Q: The target is barrier-to-autointegration factor: MSSTSQKHRDFVAEPMGEKPVGSLAGIGDVLGRKLEEKGFDKAYVVLGQFLVLRKDEELFREWLKETCGANAKQSRDCSGCLREWCDAFL

The starting binder is a nanobody, numbered sequentially along its chain: QVQLVETGGGLVQPGGSLRLSCTASGFTDDIGLVTWYRQAPGKQRELVAVIISIIDLENYTDSVRGRFTISRDNTKNMVYLQMNSLKPEDTAVYYCNVNGGGSWGQGTQVTVSS

A: All structures and binding effects discussed here are computed, not measured.

Q: Is this binder improved by D30G+V50L+G100F?

A: It appears not; predicted binding hardly changes. In CDR3, Phe100 fills out against the target's Met16, Tyr44, Leu47, Leu51, Trp85 and Leu90, where glycine makes little contact, and binder Asp29 gains a salt bridge to target Lys42. However, binder residues 50 and 52 lose target Val52, and binder Leu33 loses target Leu47 and Gly48. Gains and losses may cancel. The starting design remains the parent, the design on which the next trial builds.

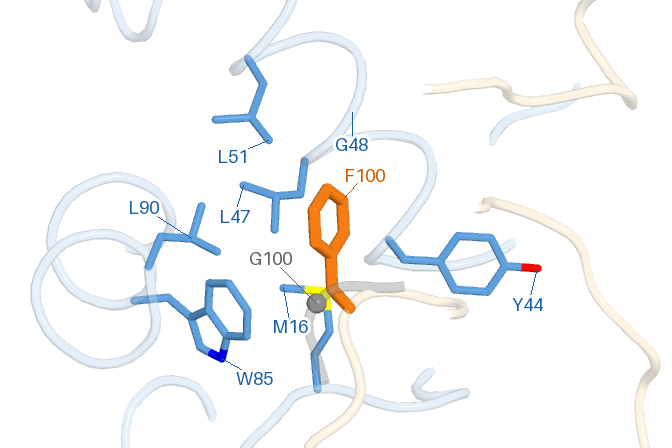
G100F beside target residues including Met16, Tyr44 and Trp85, with the old side chain gray, the new one orange and the target blue. Only one of the repeated predictions is pictured each time, with dashes for its possible hydrogen bonds; the text goes by what most predictions agree on, which may be fewer bonds.

Q: What is the impact of V50Q+N99S on binding strength?

A: Predicted strength falls sharply, and the variant finds no reliable placement on the target. In the parent, Val50 rests against target Leu51 and Val52, and Asn99 against target Tyr44. Polar glutamine may suit that greasy patch poorly, and serine offers less surface, but their effects can't be separated. Both are dropped.

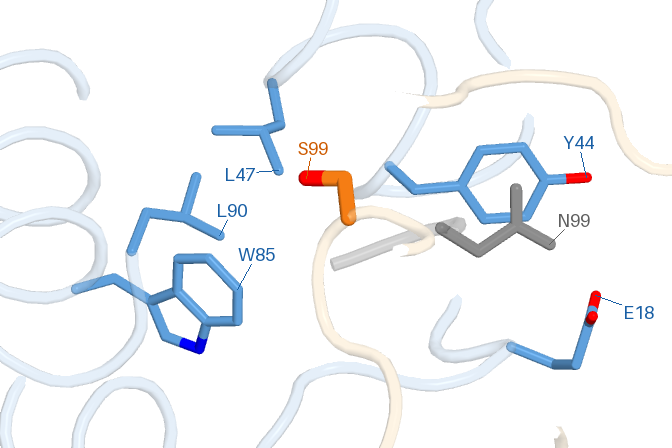
N99S, overlaid on the parent's pose, near target Glu18, Tyr44 and Leu47.

Q: Is binding preserved in the D30E+G100A variant?

A: Preserved and improved, according to the prediction. Ala100 settles against target Met16 and Trp85, which glycine only grazes, while binder residue 30 just brushes target Tyr44 either way. A methyl group filling a small hydrophobic space is the likelier explanation, though it isn't tested alone. This becomes the parent.

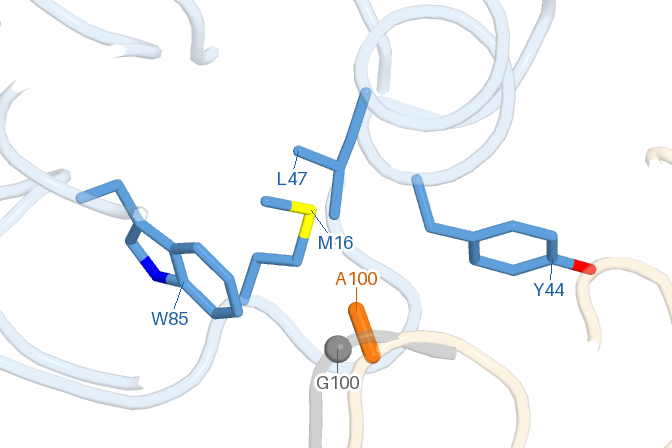
G100A with target Met16, Tyr44, Leu47 and Trp85.

Q: Does I52L+D56G+L57A disrupt association with the target?

A: No, modelled association is promoted. In CDR2, Leu52 keeps target Gly48 and Gln49 and trades Val52 for Val45. Ala57 still reaches target Val52, and binder residue 56 has no lasting contact before or after. Binder Ile54 also gains target Gly39 and Val45, and binder Asn59 gains target Arg54, suggesting that the loop seats better. All three mutations carry forward.

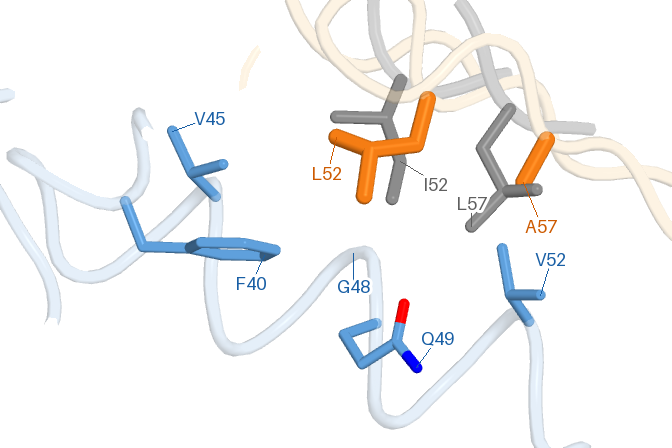
I52L and L57A with target Val45, Gly48, Gln49 and Val52.

Q: Does G32N+I55N favour binding or disfavour it?

A: It is predicted to favour it. In CDR1, Asn32 lies against target Tyr44 and hydrogen-bonds to it, where glycine scarcely reaches. Binder residue 55 exchanges packing against target Phe40 for a hydrogen bond to target Gln49. Either bond could help offset two lost contacts, binder Leu52 with target Val45 and binder Ala100 with target Met16. Both mutations are kept.

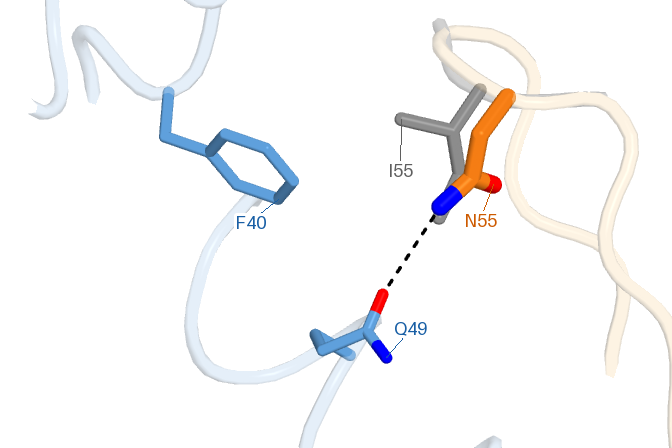
I55N with target Phe40 and Gln49.

Q: Is the binder improved by L52Y+N59S?

A: It appears not; predicted binding is far worse, with no dependable bound arrangement. The parent's Leu52 fits against target Gly48 and Gln49, where tyrosine may be too bulky. Its Asn59 hydrogen-bonds to the backbone of target Val52, which serine may be too short to reach. The parent stays.

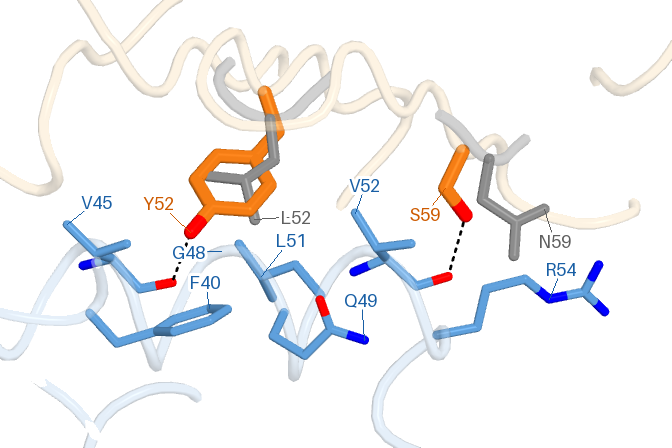
L52Y and N59S with target Gly48, Gln49, Val52 and Arg54.

Q: How does I54V+G101I affect binding strength?

A: Computed strength increases. Val54 touches the same target residues as isoleucine does, Gly39, Phe40 and Val45, and binder residue 101 makes no consistent contact in either form. The contacts therefore don't explain the gain. This variant is the new parent.

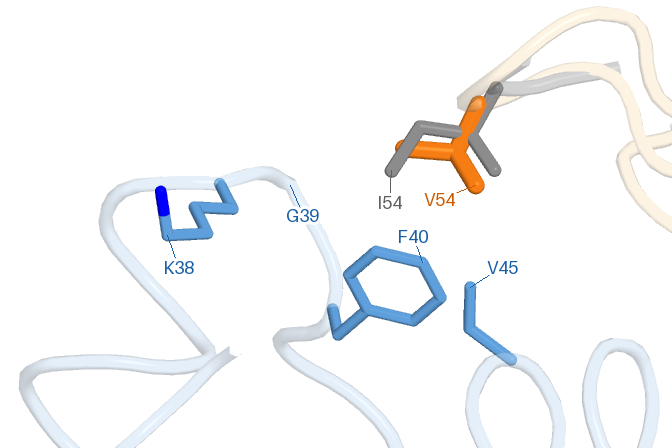
I54V with target Lys38, Gly39, Phe40 and Val45.

Q: Is binding preserved with V50T+L52I+G102N?

A: No, it's predicted to be reduced. Thr50 still meets target Leu51 and Val52 but brings a hydroxyl to a nonpolar surface. Ile52 shifts to target Val52 and away from Val45, which Leu52 touches again in this parent. Either change might outweigh Asn102's closer contact with target Pro15. None is kept.

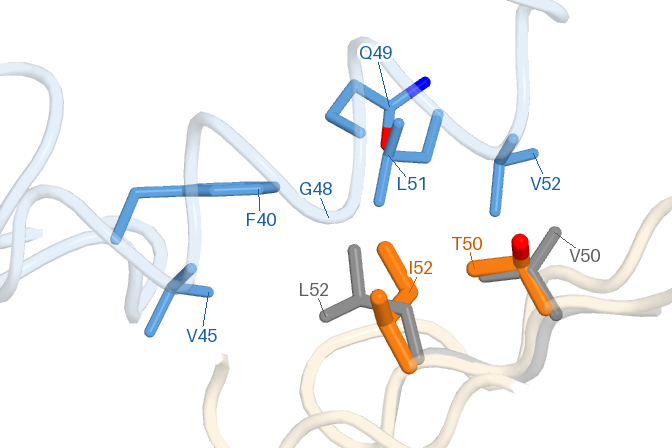
L52I and V50T with target Val45, Gly48, Leu51 and Val52.

Q: Does D29E+L33F disrupt association?

A: Yes, severely, in the prediction. Glu29 leaves a negative charge near target Glu18, just as aspartate does. Phe33 retains leucine's contacts with target Tyr44 and Gly48 and adds target Leu47 and Leu51. Those contacts don't account for the loss, though a rigid ring might crowd the helix. The parent is unchanged.

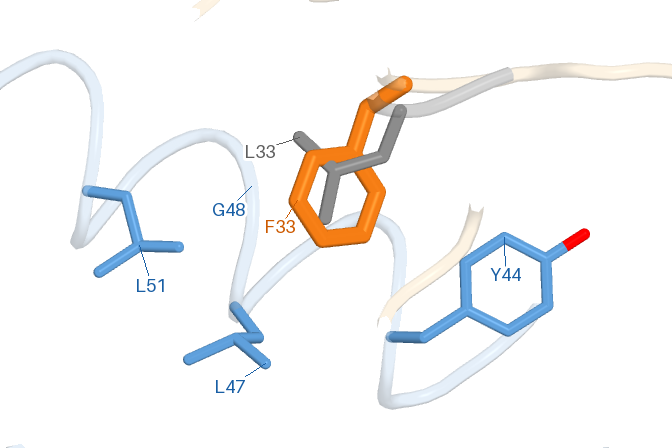
L33F with target Tyr44, Leu47, Gly48 and Leu51.

Q: Does N55L+N99W favour binding or disfavour it?

A: It strongly disfavours modelled binding. Leu55 leans on target Phe40 instead of hydrogen-bonding to Gln49. Trp99 still touches target Tyr44 but lacks the hydrogen bond that Asn99 makes to it in this parent. Added hydrophobic surface seems a poor substitute for these polar contacts, and both mutations are discarded.

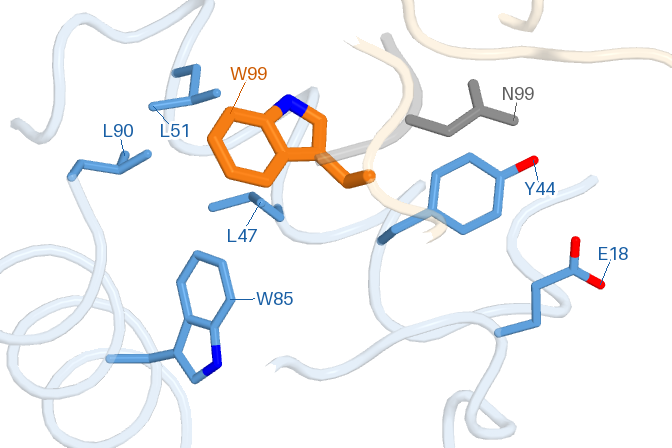
N99W with target residues including Tyr44, Leu47 and Trp85.

Q: Is the binder improved by N32G+V34A?

A: It appears not; predicted binding is about the same. Gly32 gives up the hydrogen bond and most contact with target Tyr44, while binder residue 34 has no stable contact either way. That bond seems dispensable, unless Ala34 compensates, which hints that Asn55 matters more in the earlier G32N+I55N gain. The parent stands.

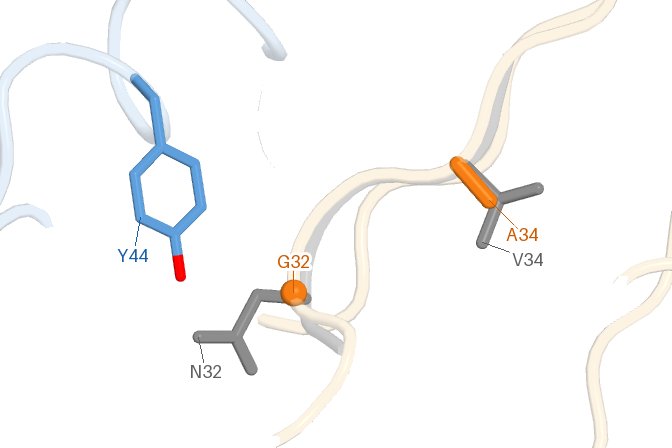
N32G and V34A with target Tyr44.

Q: What does L33R+N55D+N59R do to binding strength?

A: Expected strength drops steeply, and no convincing complex emerges. Arg33 puts a long, charged side chain where leucine fits against target Tyr44 and Gly48. The other mutations replace the asparagines that hydrogen-bond to target Gln49 and the Val52 backbone. Any of them could be responsible, and none carries forward.

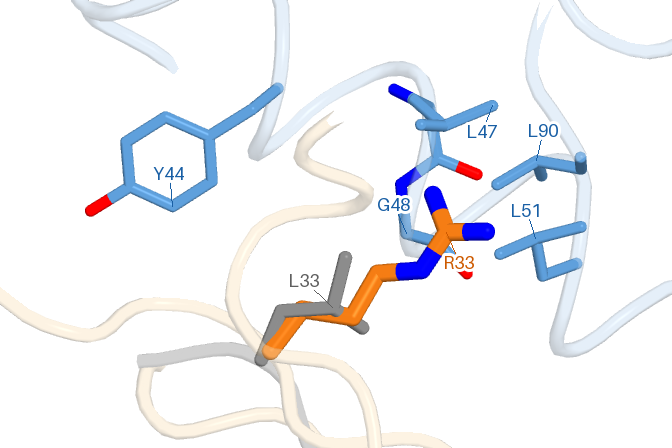
L33R, overlaid on the parent's pose, with target Tyr44, Leu47, Gly48 and Leu51.

Q: Is binding preserved in the L33F+N99R variant?

A: No, predicted binding is greatly reduced. Arg99 keeps the hydrogen bond to target Tyr44 and adds a salt bridge to target Glu18, whose unfavourable closeness to binder Asp29 disappears. Phe33 again adds target Leu47 and Leu51. These changes look helpful, so they don't explain the result. Phe33 is suspect because both variants containing it fare so poorly, but it is never isolated. The parent is retained.

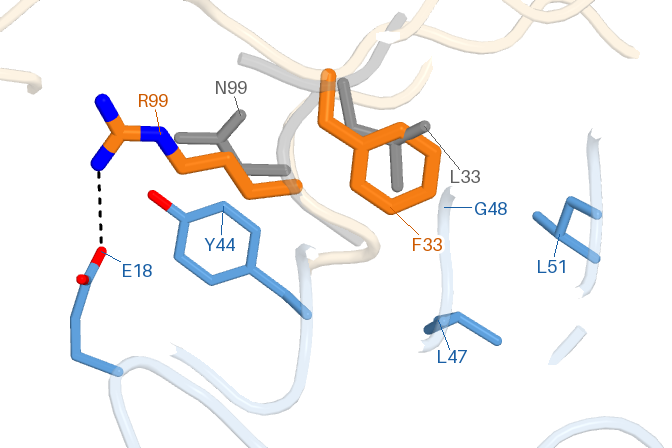
L33F and N99R with target Glu18, Tyr44, Leu47 and Leu51.

Q: Does D29G+L52N disrupt association?

A: Yes, computed association weakens. Gly29 removes the like charge near target Glu18. Asn52 hydrogen-bonds to the backbone of target Val45 and still touches Gly48, but loses leucine's packing against Val45 and Gln49. That packing may be worth more than both apparent gains. Neither mutation is adopted.

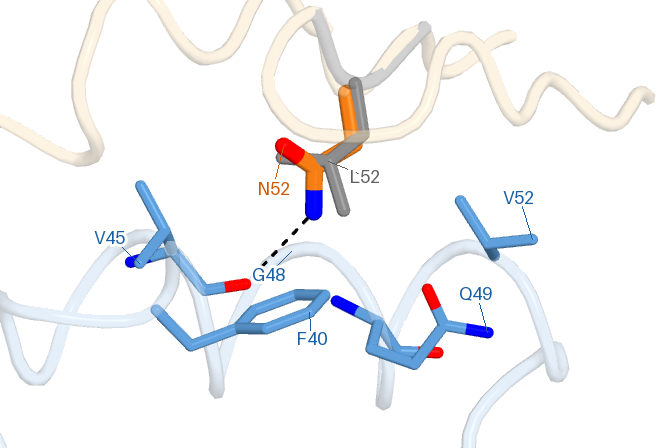
L52N with target Val45, Gly48 and Gln49.

Q: Does E30L+N55S favour binding or disfavour it?

A: It heavily disfavours predicted binding, leaving the binder's placement uncertain. The parent's Glu30 only skims target Tyr44, whereas its Asn55 hydrogen-bonds to target Gln49. Serine may be too short for that bond, although Leu30 could also contribute. The parent stays.

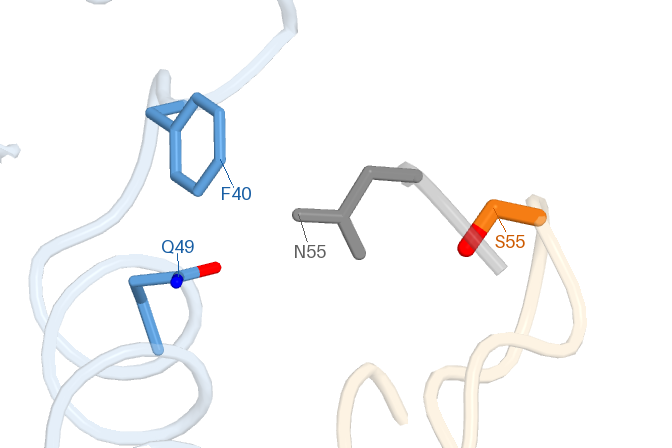
N55S, overlaid on the parent's pose, with target Phe40 and Gln49.

Q: Is the binder improved by V54I+N55I?

A: It appears not; modelled binding worsens. Ile54 covers the same target residues as valine, while Ile55 returns to target Phe40 and loses the bond to Gln49. This fits a preference for asparagine at 55, though the extra bulk at 54 may share the cost. Neither is kept.

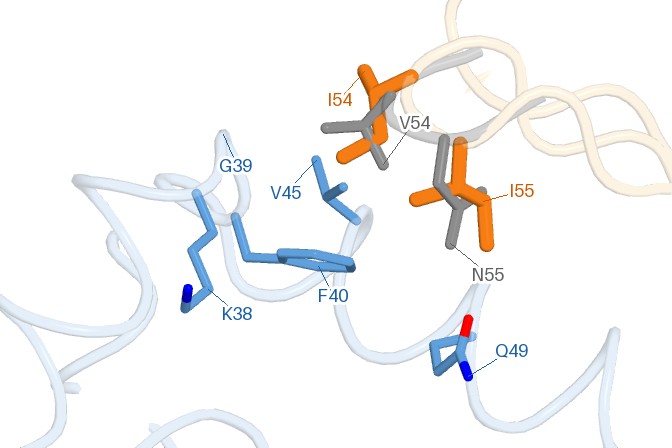
V54I and N55I with target Gly39, Phe40, Val45 and Gln49.

Q: Which design is best overall?

A: The one carrying D30E+G32N+I52L+I54V+I55N+D56G+L57A+G100A+G101I, which has a confidently modelled interface and is predicted to bind far better than the start: QVQLVETGGGLVQPGGSLRLSCTASGFTDEINLVTWYRQAPGKQRELVAVILSVNGAENYTDSVRGRFTISRDNTKNMVYLQMNSLKPEDTAVYYCNVNAIGSWGQGTQVTVSS

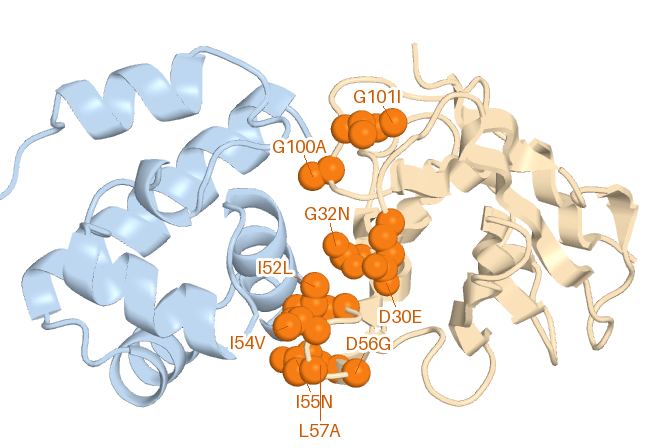
The final complex, with the target pale blue, the binder pale orange and side chains that differ from the start as orange spheres.

Q: What does this target want from a binder?

A: The predictions favour modestly sized nonpolar side chains along its helical face and the adjoining loop. Naming the binder first, that means Leu33 on Tyr44 and Gly48, Val50 on Leu51 and Val52, Leu52 on Val45, Gly48 and Gln49, and Val54 on Gly39, Phe40 and Val45. Alanine appears sufficient at binder positions 57 and 100.

They also favour asparagines at binder positions 55, 59 and 99, hydrogen-bonding respectively to target Gln49, the Val52 backbone and Tyr44. From the framework, Leu47 and Trp104 cover target Leu51 and Leu90, and Asp62 forms a salt bridge with target Arg54.

They disfavour variants with phenylalanine or arginine at binder position 33, polar residues at 50, tyrosine or asparagine at 52, or replacements for those three asparagines. Because every trial combines mutations, each preference is an inference, and extra contacts alone don't ensure better predicted binding.